Interviewer: The target is the protein component of bacterial ribonuclease P: MPGRVSSRQEFAEFGRSPWKASSGPLRVVFVPSEDGIRGAYAISKRVGGAVVRNKIRRRLRSVLDESAKSIQPGKYLIRCGVETKGLSYDELRTHLLRALQRLESKSPSSYPRRGGSH

The starting design is an 80-residue minibinder: MSFVDYIEERKKKYGWDFDDTMFNSLTILFARFSSDEERKRAFKQLGERYGYSKEELKIIAEDEAIFEEDYDFLMSVINE

Structure prediction before any mutation:
């Protein structure tokens, strides 16, 4: 299973990132990395028990994988608040895609772009 | 510099809102301290500095602890 963040130190690293966006109960933080796209998932226990949270985690991973060709390589922390409990799969997907799109629009020159328009 | 002063410095530097502050405080607490005594002291400092009730600390643990063992530790401290 490639691309999963699992260490305490890596979770703490997200606090220093300026690359963040939200949509509904989802908050996404991005840290650039050469190791491809890796997901980190933090789902409030108030959303449900372990089975419910694992289902949400698998759904979020699937959406992140779907987005892989359109987002920057790096680590994506996806935080899910308690209101995630009431979301359908389609609503969850829409929120994550929207947050990822907002992240991409906030990356002012993280890829090689020519400075200033020519 | 106390643990909470360190958190306040980072909150200002990185623009953390309330939910970010709670999440990042816990991730930093568990990443930086390896002993139960240090972690307990730091968590109690957070609760005291920000005026969290016992019920609010339980919600914070439910919402923001990533690892199950970290959740269990926080709950044990809250329920002392």
């Amino acid at each position: 299973m490639p691309g999963r963040v699992s260490s305490r130190q890596e979770f703490a690293e997200f606090g220093r990132s300026p690359w963040k966006a939200s949509s509904g109960p989802l908050r996404v933080v991005f840290v650039p990395s050469e190791d491809g796209i890796r997901g980190a998932y933090a789902i409030s226990k108030r959303v449900g028990g372990a089975v419910v949270r694992n289902k949400i985690r698998r759904r979020l991973r699937s959406v992140l994988d779907e987005s892989a060709k359109s987002i920057q390589p790096g680590k994506y922390l996806i935080r899910c608040g308690v209101e995630t409990k009431g979301l359908s799969y389609d609503e969850l997907r829409t929120h994550l895609l929207r947050a990822l799109q907002r992240l991409e629009s906030k990356s002012p020159s993280s890829y090689p772009r020519r400075g200033g328009s020519h | 510099m106390s643990f909470v002063d360190y958190i306040e410095e980072r909150k200002k530097k990185y623009g953390w809102d309330f939910d970010d502050t709670m999440f990042n405080s816990l991730t930093i607490l568990f990443a930086r301290f390896s002993s139960d005594e240090e972690r307990k002291r730091a968590f109690k400092q957070l609760g005291e500095r920000y005026g969290y009730s016992k019920e609010e600390l339980k919600i914070i643990a439910e919402d923001e602890a990533i690892f199950e063992e970290d959740y269990d530790f926080l709950m044990s401290v809250i329920n002392e």

What does the site look like?

Designer: It is strongly basic. Target R8, R16, K20, R27, K45, R46 and R79 accompany a nonpolar patch formed by F11, A12, A42 and L77. The binder meets them with acidic and nonpolar side chains from several helices and loops. Every structure and binding verdict here comes from prediction, not measurement.

Interviewer: Call the best design at each point the parent sequence. How does the binder swap Y14M change affinity?

Designer: It probably leaves predicted affinity unchanged. In helix 1, tyrosine rests against target R16. Methionine keeps that contact and reaches target S17 and P18, but binder W16 loses its hydrogen bond to the backbone of target G15. These changes may offset each other, and Y14 stays.

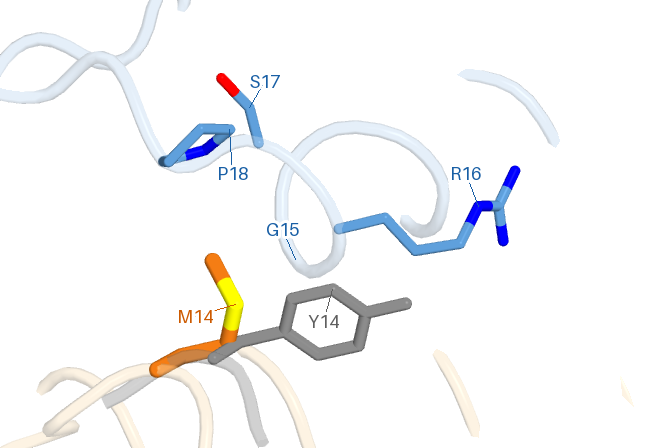
Y14M, with the old side chain gray, the new one orange, and target G15, R16, S17 and P18 blue. Dashes in these pictures mark polar contacts in a single prediction; some don't hold up in repeat predictions, and the text doesn't count them.

Interviewer: Assess whether I28E damages binding.

Designer: It doesn't; predicted binding improves. This helix 2 isoleucine only grazes target A12, whereas glutamate forms a salt bridge with target R16. Binder F30 also settles against target R8. Either contact could be helping in this background, and I28E joins the parent sequence.

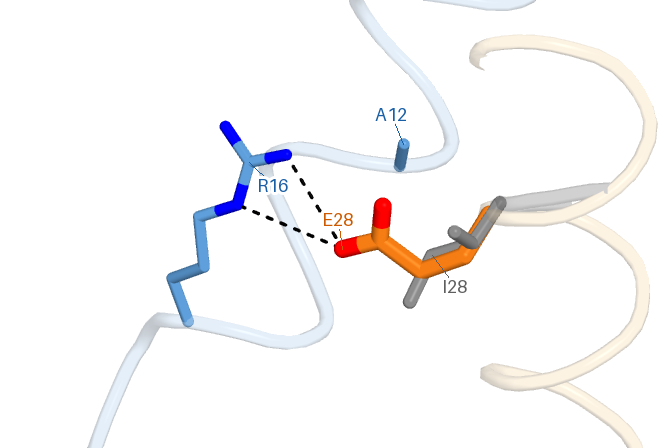
I28E beside target A12 and R16.

Interviewer: Does R10W leave affinity intact?

Designer: No, predicted affinity drops sharply. Binder R10, in helix 1, sits near the like-charged target R16, so removing its charge might seem helpful. With tryptophan, however, the binder cannot be placed reliably on the target. The ring may be too bulky, though there are no dependable contacts to confirm that.

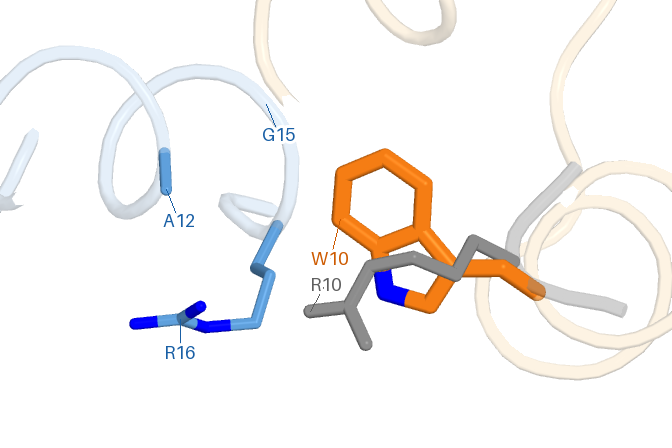
R10W with target A12, G15 and R16.

Interviewer: Can E64H be regarded as beneficial for engaging the target?

Designer: Yes, the predicted benefit is large. The helix 4 glutamate forms a salt bridge with target R79, which histidine merely brushes, so the contacts don't explain the gain. One possibility is less crowding of negative charge, since binder D19 and D20 also lie near that arginine. The parent sequence now carries I28E+E64H.

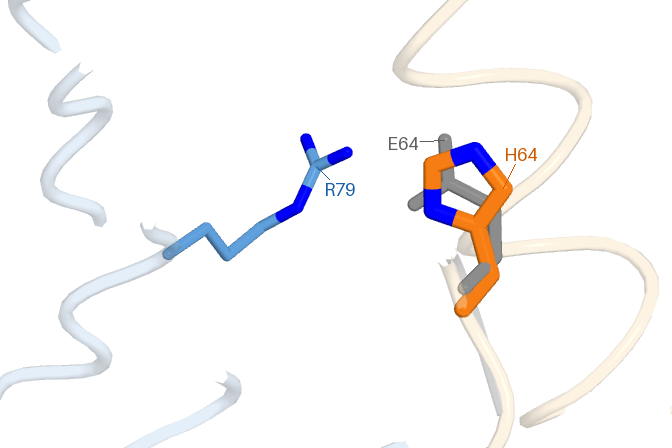
E64H beside target R79.

Interviewer: Does the W16L+D17Q+F23W variant lose or gain affinity?

Designer: It is predicted to lose a great deal. In the loop after helix 1, leucine gives up tryptophan's packing and hydrogen bond with target G15, and glutamine gives up aspartate's salt bridge to target R27. In helix 2, the larger W23 keeps target L77 and R79 but trades A42 for F11, F14 and G15. This variant alone cannot apportion the blame.

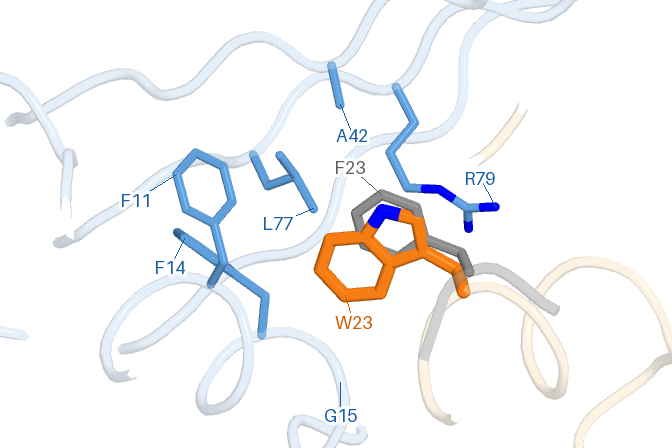
F23W among target F11, F14, G15, A42, L77 and R79.

Interviewer: Evaluate Y14R+D20A+E28Q against the parent sequence.

Designer: It is expected to underperform. Binder R14 still lies against target R16 and adds a hydrogen bond to the backbone of target G15. In helix 2, alanine cannot replace D20's salt bridges to target K20, R27 and R79, while Q28 exchanges the bridge to target R16 for a hydrogen bond to the backbone of target A12. Losing acids at such a basic site plausibly hurts, but no swap is isolated.

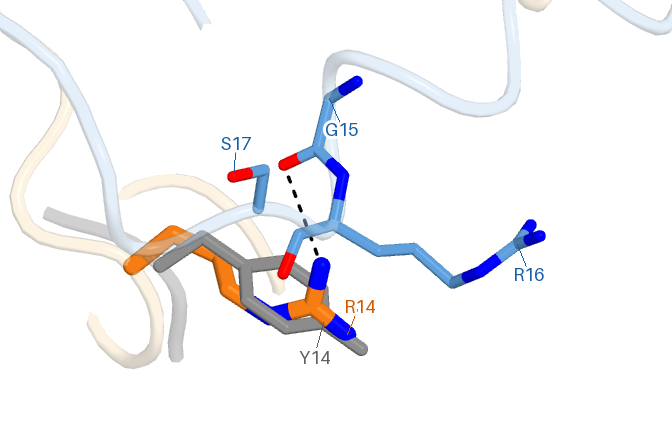
Y14R with target G15, R16 and S17.

Interviewer: How does E28I, alone, change affinity?

Designer: It probably leaves computed affinity unchanged. The restored isoleucine skims target A12, the salt bridge to target R16 goes, and binder F30 leaves target R8. Glutamate's earlier advantage seems to depend on context, perhaps mattering less once binder H64 is present. The parent sequence keeps E28.

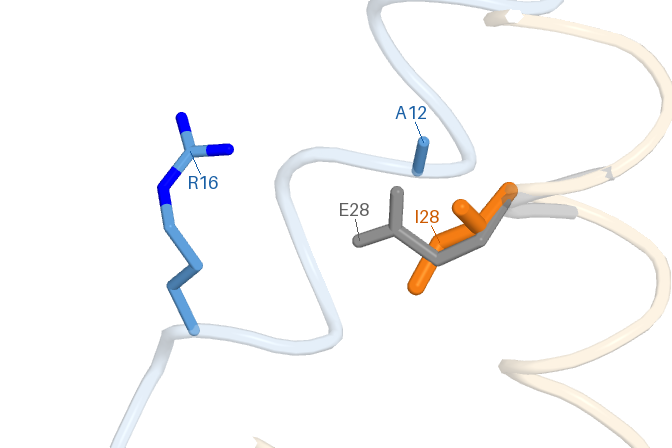
E28I beside target A12 and R16.

Interviewer: Assess whether R10V+M22Q+E28I damages binding.

Designer: It doesn't; modelled binding improves. The compact V10 removes a positive charge near target R16. Position 22, in helix 2, has no lasting target contact before or after, and I28 now nestles against target A12. Elsewhere, binder Y14 and A31 gain backbone hydrogen bonds to target K20 and Q9 respectively, and binder N24 meets target G15, although binder F30 leaves target R8.

Relief of repulsion is a reasonable guess, but the effects of R10V and M22Q cannot be separated. All three swaps carry forward, alongside E64H.

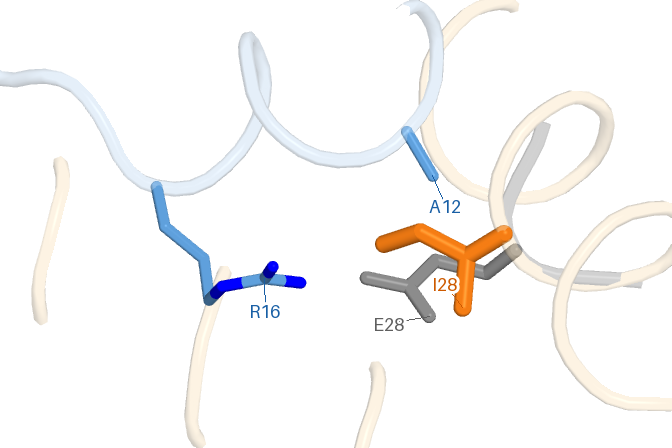
E28I in the combined variant, with target A12 and R16.

Interviewer: Does Y6F leave affinity intact?

Designer: Yes, predicted affinity is intact. This helix 1 tyrosine has only a glancing contact with target R16, and phenylalanine makes no consistent contact. The hydroxyl appears to contribute little, and the parent sequence stays as it is.

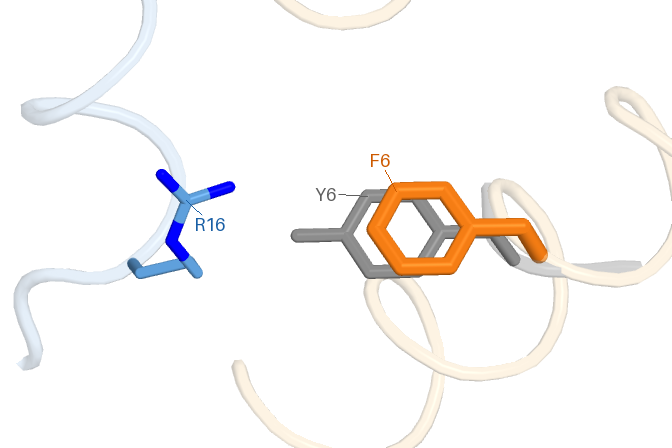
Y6F with target R16.

Interviewer: Can T27W be regarded as beneficial?

Designer: No, it is predicted to be highly detrimental. The helix 2 threonine fits against target F11 and A12, and with tryptophan no trustworthy bound arrangement emerges. There is probably too little room between the two helices for such a large ring.

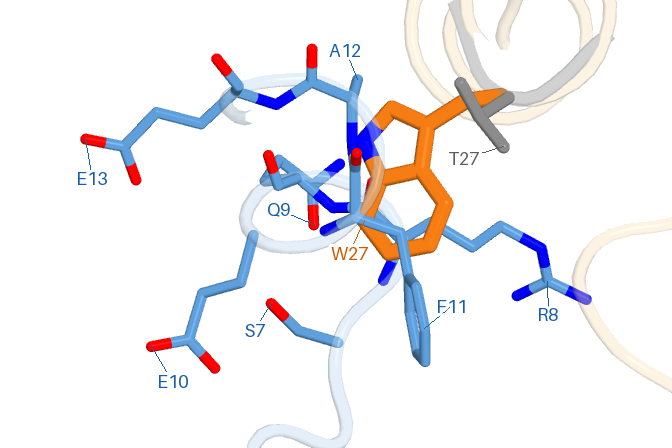
T27W laid onto the parent sequence's pose, with target residues S7 through E13.

Interviewer: Does the Y71E variant lose or gain affinity?

Designer: It loses affinity in the prediction. The helix 5 tyrosine lies along target K45. Glutamate keeps that contact and adds a salt bridge, but binder E68 loses its own bridge to the same lysine. The swap seems to sacrifice an aromatic surface just to move an existing charge pair.

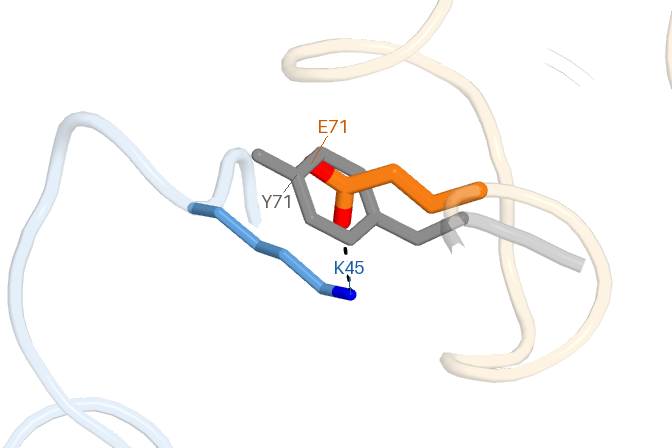
Y71E beside target K45.

Interviewer: Evaluate E62V against the parent sequence.

Designer: It is expected to underperform by a wide margin. Binder E62, in helix 4, leans on target R46 and shares a backbone-to-backbone hydrogen bond with target K45. Valine hardly reaches either, and binder A31 also loses its hydrogen bond to target Q9. A side chain that branches so near the backbone may shift the local geometry, which would explain how a side-chain swap breaks a backbone bond.

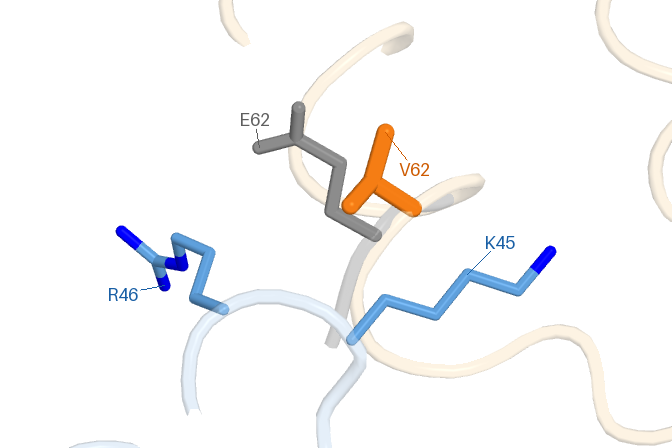
E62V with target K45 and R46.

Interviewer: How does W16L, alone, change affinity?

Designer: It lowers predicted affinity severely. The loop tryptophan covers target G15 and hydrogen-bonds to its backbone, while the leucine variant has no reliable placement. Glycine leaves backbone exposed, which likely suits a flat ring with a hydrogen-bond donor, and leucine offers neither. This swap could account for the loss with W16L+D17Q+F23W, though that doesn't show the other two are harmless.

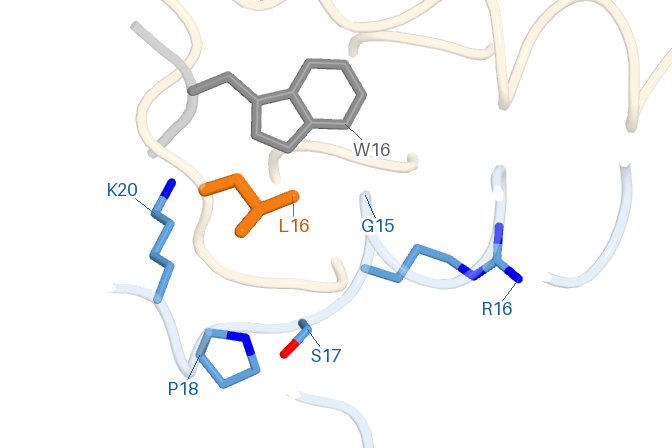
W16L laid onto the parent sequence's pose, with target G15, R16, S17, P18 and K20.

Interviewer: Assess whether T27A damages binding.

Designer: It doesn't; computed binding is stable. Alanine makes only light contact with target R8, F11 and A12, loosening threonine's fit, and binder I66 slips off target A42. Taken with T27W, this suggests that staying small matters more here than threonine's particular contacts. The parent sequence keeps T27.

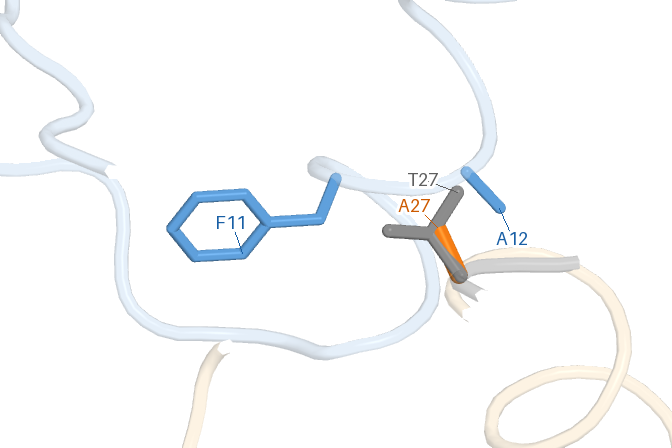
T27A beside target F11 and A12.

Interviewer: Does A31R+R39K+D63L leave affinity intact?

Designer: No, predicted affinity drops steeply, and the binder's position becomes uncertain. In the parent sequence, A31 in helix 2 tucks against target R8 and Q9, R39 in helix 3 lies near target R8, and D63 in helix 4 hydrogen-bonds to target S44 and pairs with target R46. Arginine at 31 may bring crowding and repulsion, lysine at 39 retains a like charge, and leucine cannot make aspartate's polar contacts. Their separate shares are unknown.

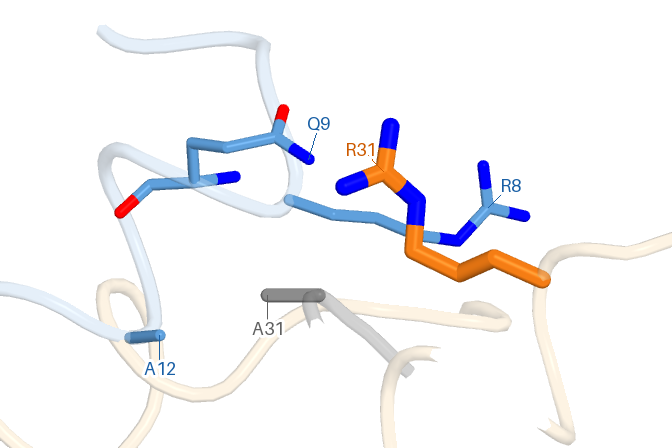
A31R laid onto the parent sequence's pose, with target R8, Q9 and A12.

Interviewer: Can F23D+I59F+Y71E be regarded as beneficial?

Designer: No, it is strongly detrimental to modelled binding. Binder D23 forms a salt bridge with target R79 but abandons phenylalanine's nonpolar contacts with target A42 and L77. Binder D19 loses its bridges to target R27 and R79, and binder Y14 its backbone bond to target K20. In helix 4, F59 gives up isoleucine's faint contact with target R46, while binder E71 again pairs with target K45.

Y71E alone costs less, so the other swaps probably add to the damage. Putting a charge by the nonpolar patch is the likelier cause, though it isn't isolated.

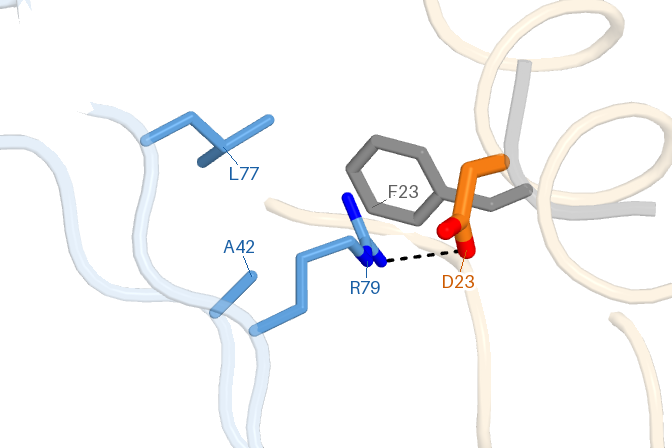
F23D with target A42, L77 and R79.

Interviewer: Which design ranks best overall?

Designer: The one carrying R10V+M22Q+E64H, with its original isoleucine at position 28. Its interface is modelled with confidence, and it is predicted to bind far better than the start: MSFVDYIEEVKKKYGWDFDDTQFNSLTILFARFSSDEERKRAFKQLGERYGYSKEELKIIAEDHAIFEEDYDFLMSVINE

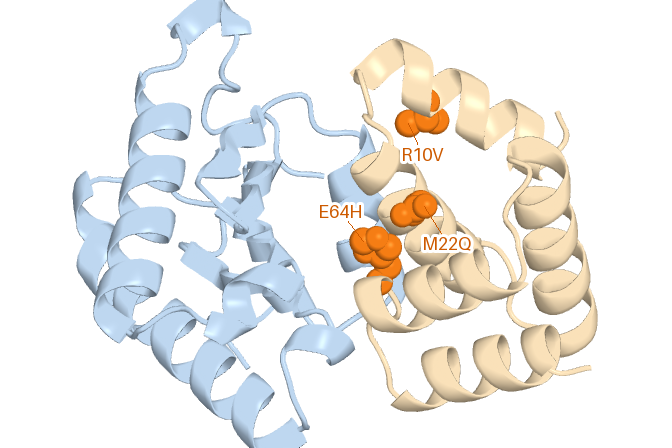
The whole final complex, with the target pale blue, the binder pale orange, and side chains that differ from the start as orange spheres.

Interviewer: What does this target want from a binder?

Designer: The predictions favor nonpolar packing supported by well-placed acids. Single swaps argue for keeping tryptophan at binder position 16 against target G15, glutamate at 62 beside target K45 and R46, and tyrosine at 71 along target K45. Combined variants give less direct support for phenylalanine at 23 on the nonpolar patch, aspartates at 17 and 20 facing the target's K20, R27 and R79 cluster, and aspartate at 63 by target R46. Binder I66 and F67 also cover target F11, and binder D19, E68, E69 and D70 add salt bridges, though no variant changes them.

The predictions also favor a small residue at binder position 27 and probably at 31, histidine over glutamate at 64, and tentatively a compact neutral residue at 10. Positions 6, 14 and 28 allow some latitude. Avoid tryptophan at 10 or 27, leucine at 16 and valine at 62, and be wary of new positive charge near target R8. Extra acid is no sure gain either, even on this basic surface, particularly where the target residue already has an acidic partner.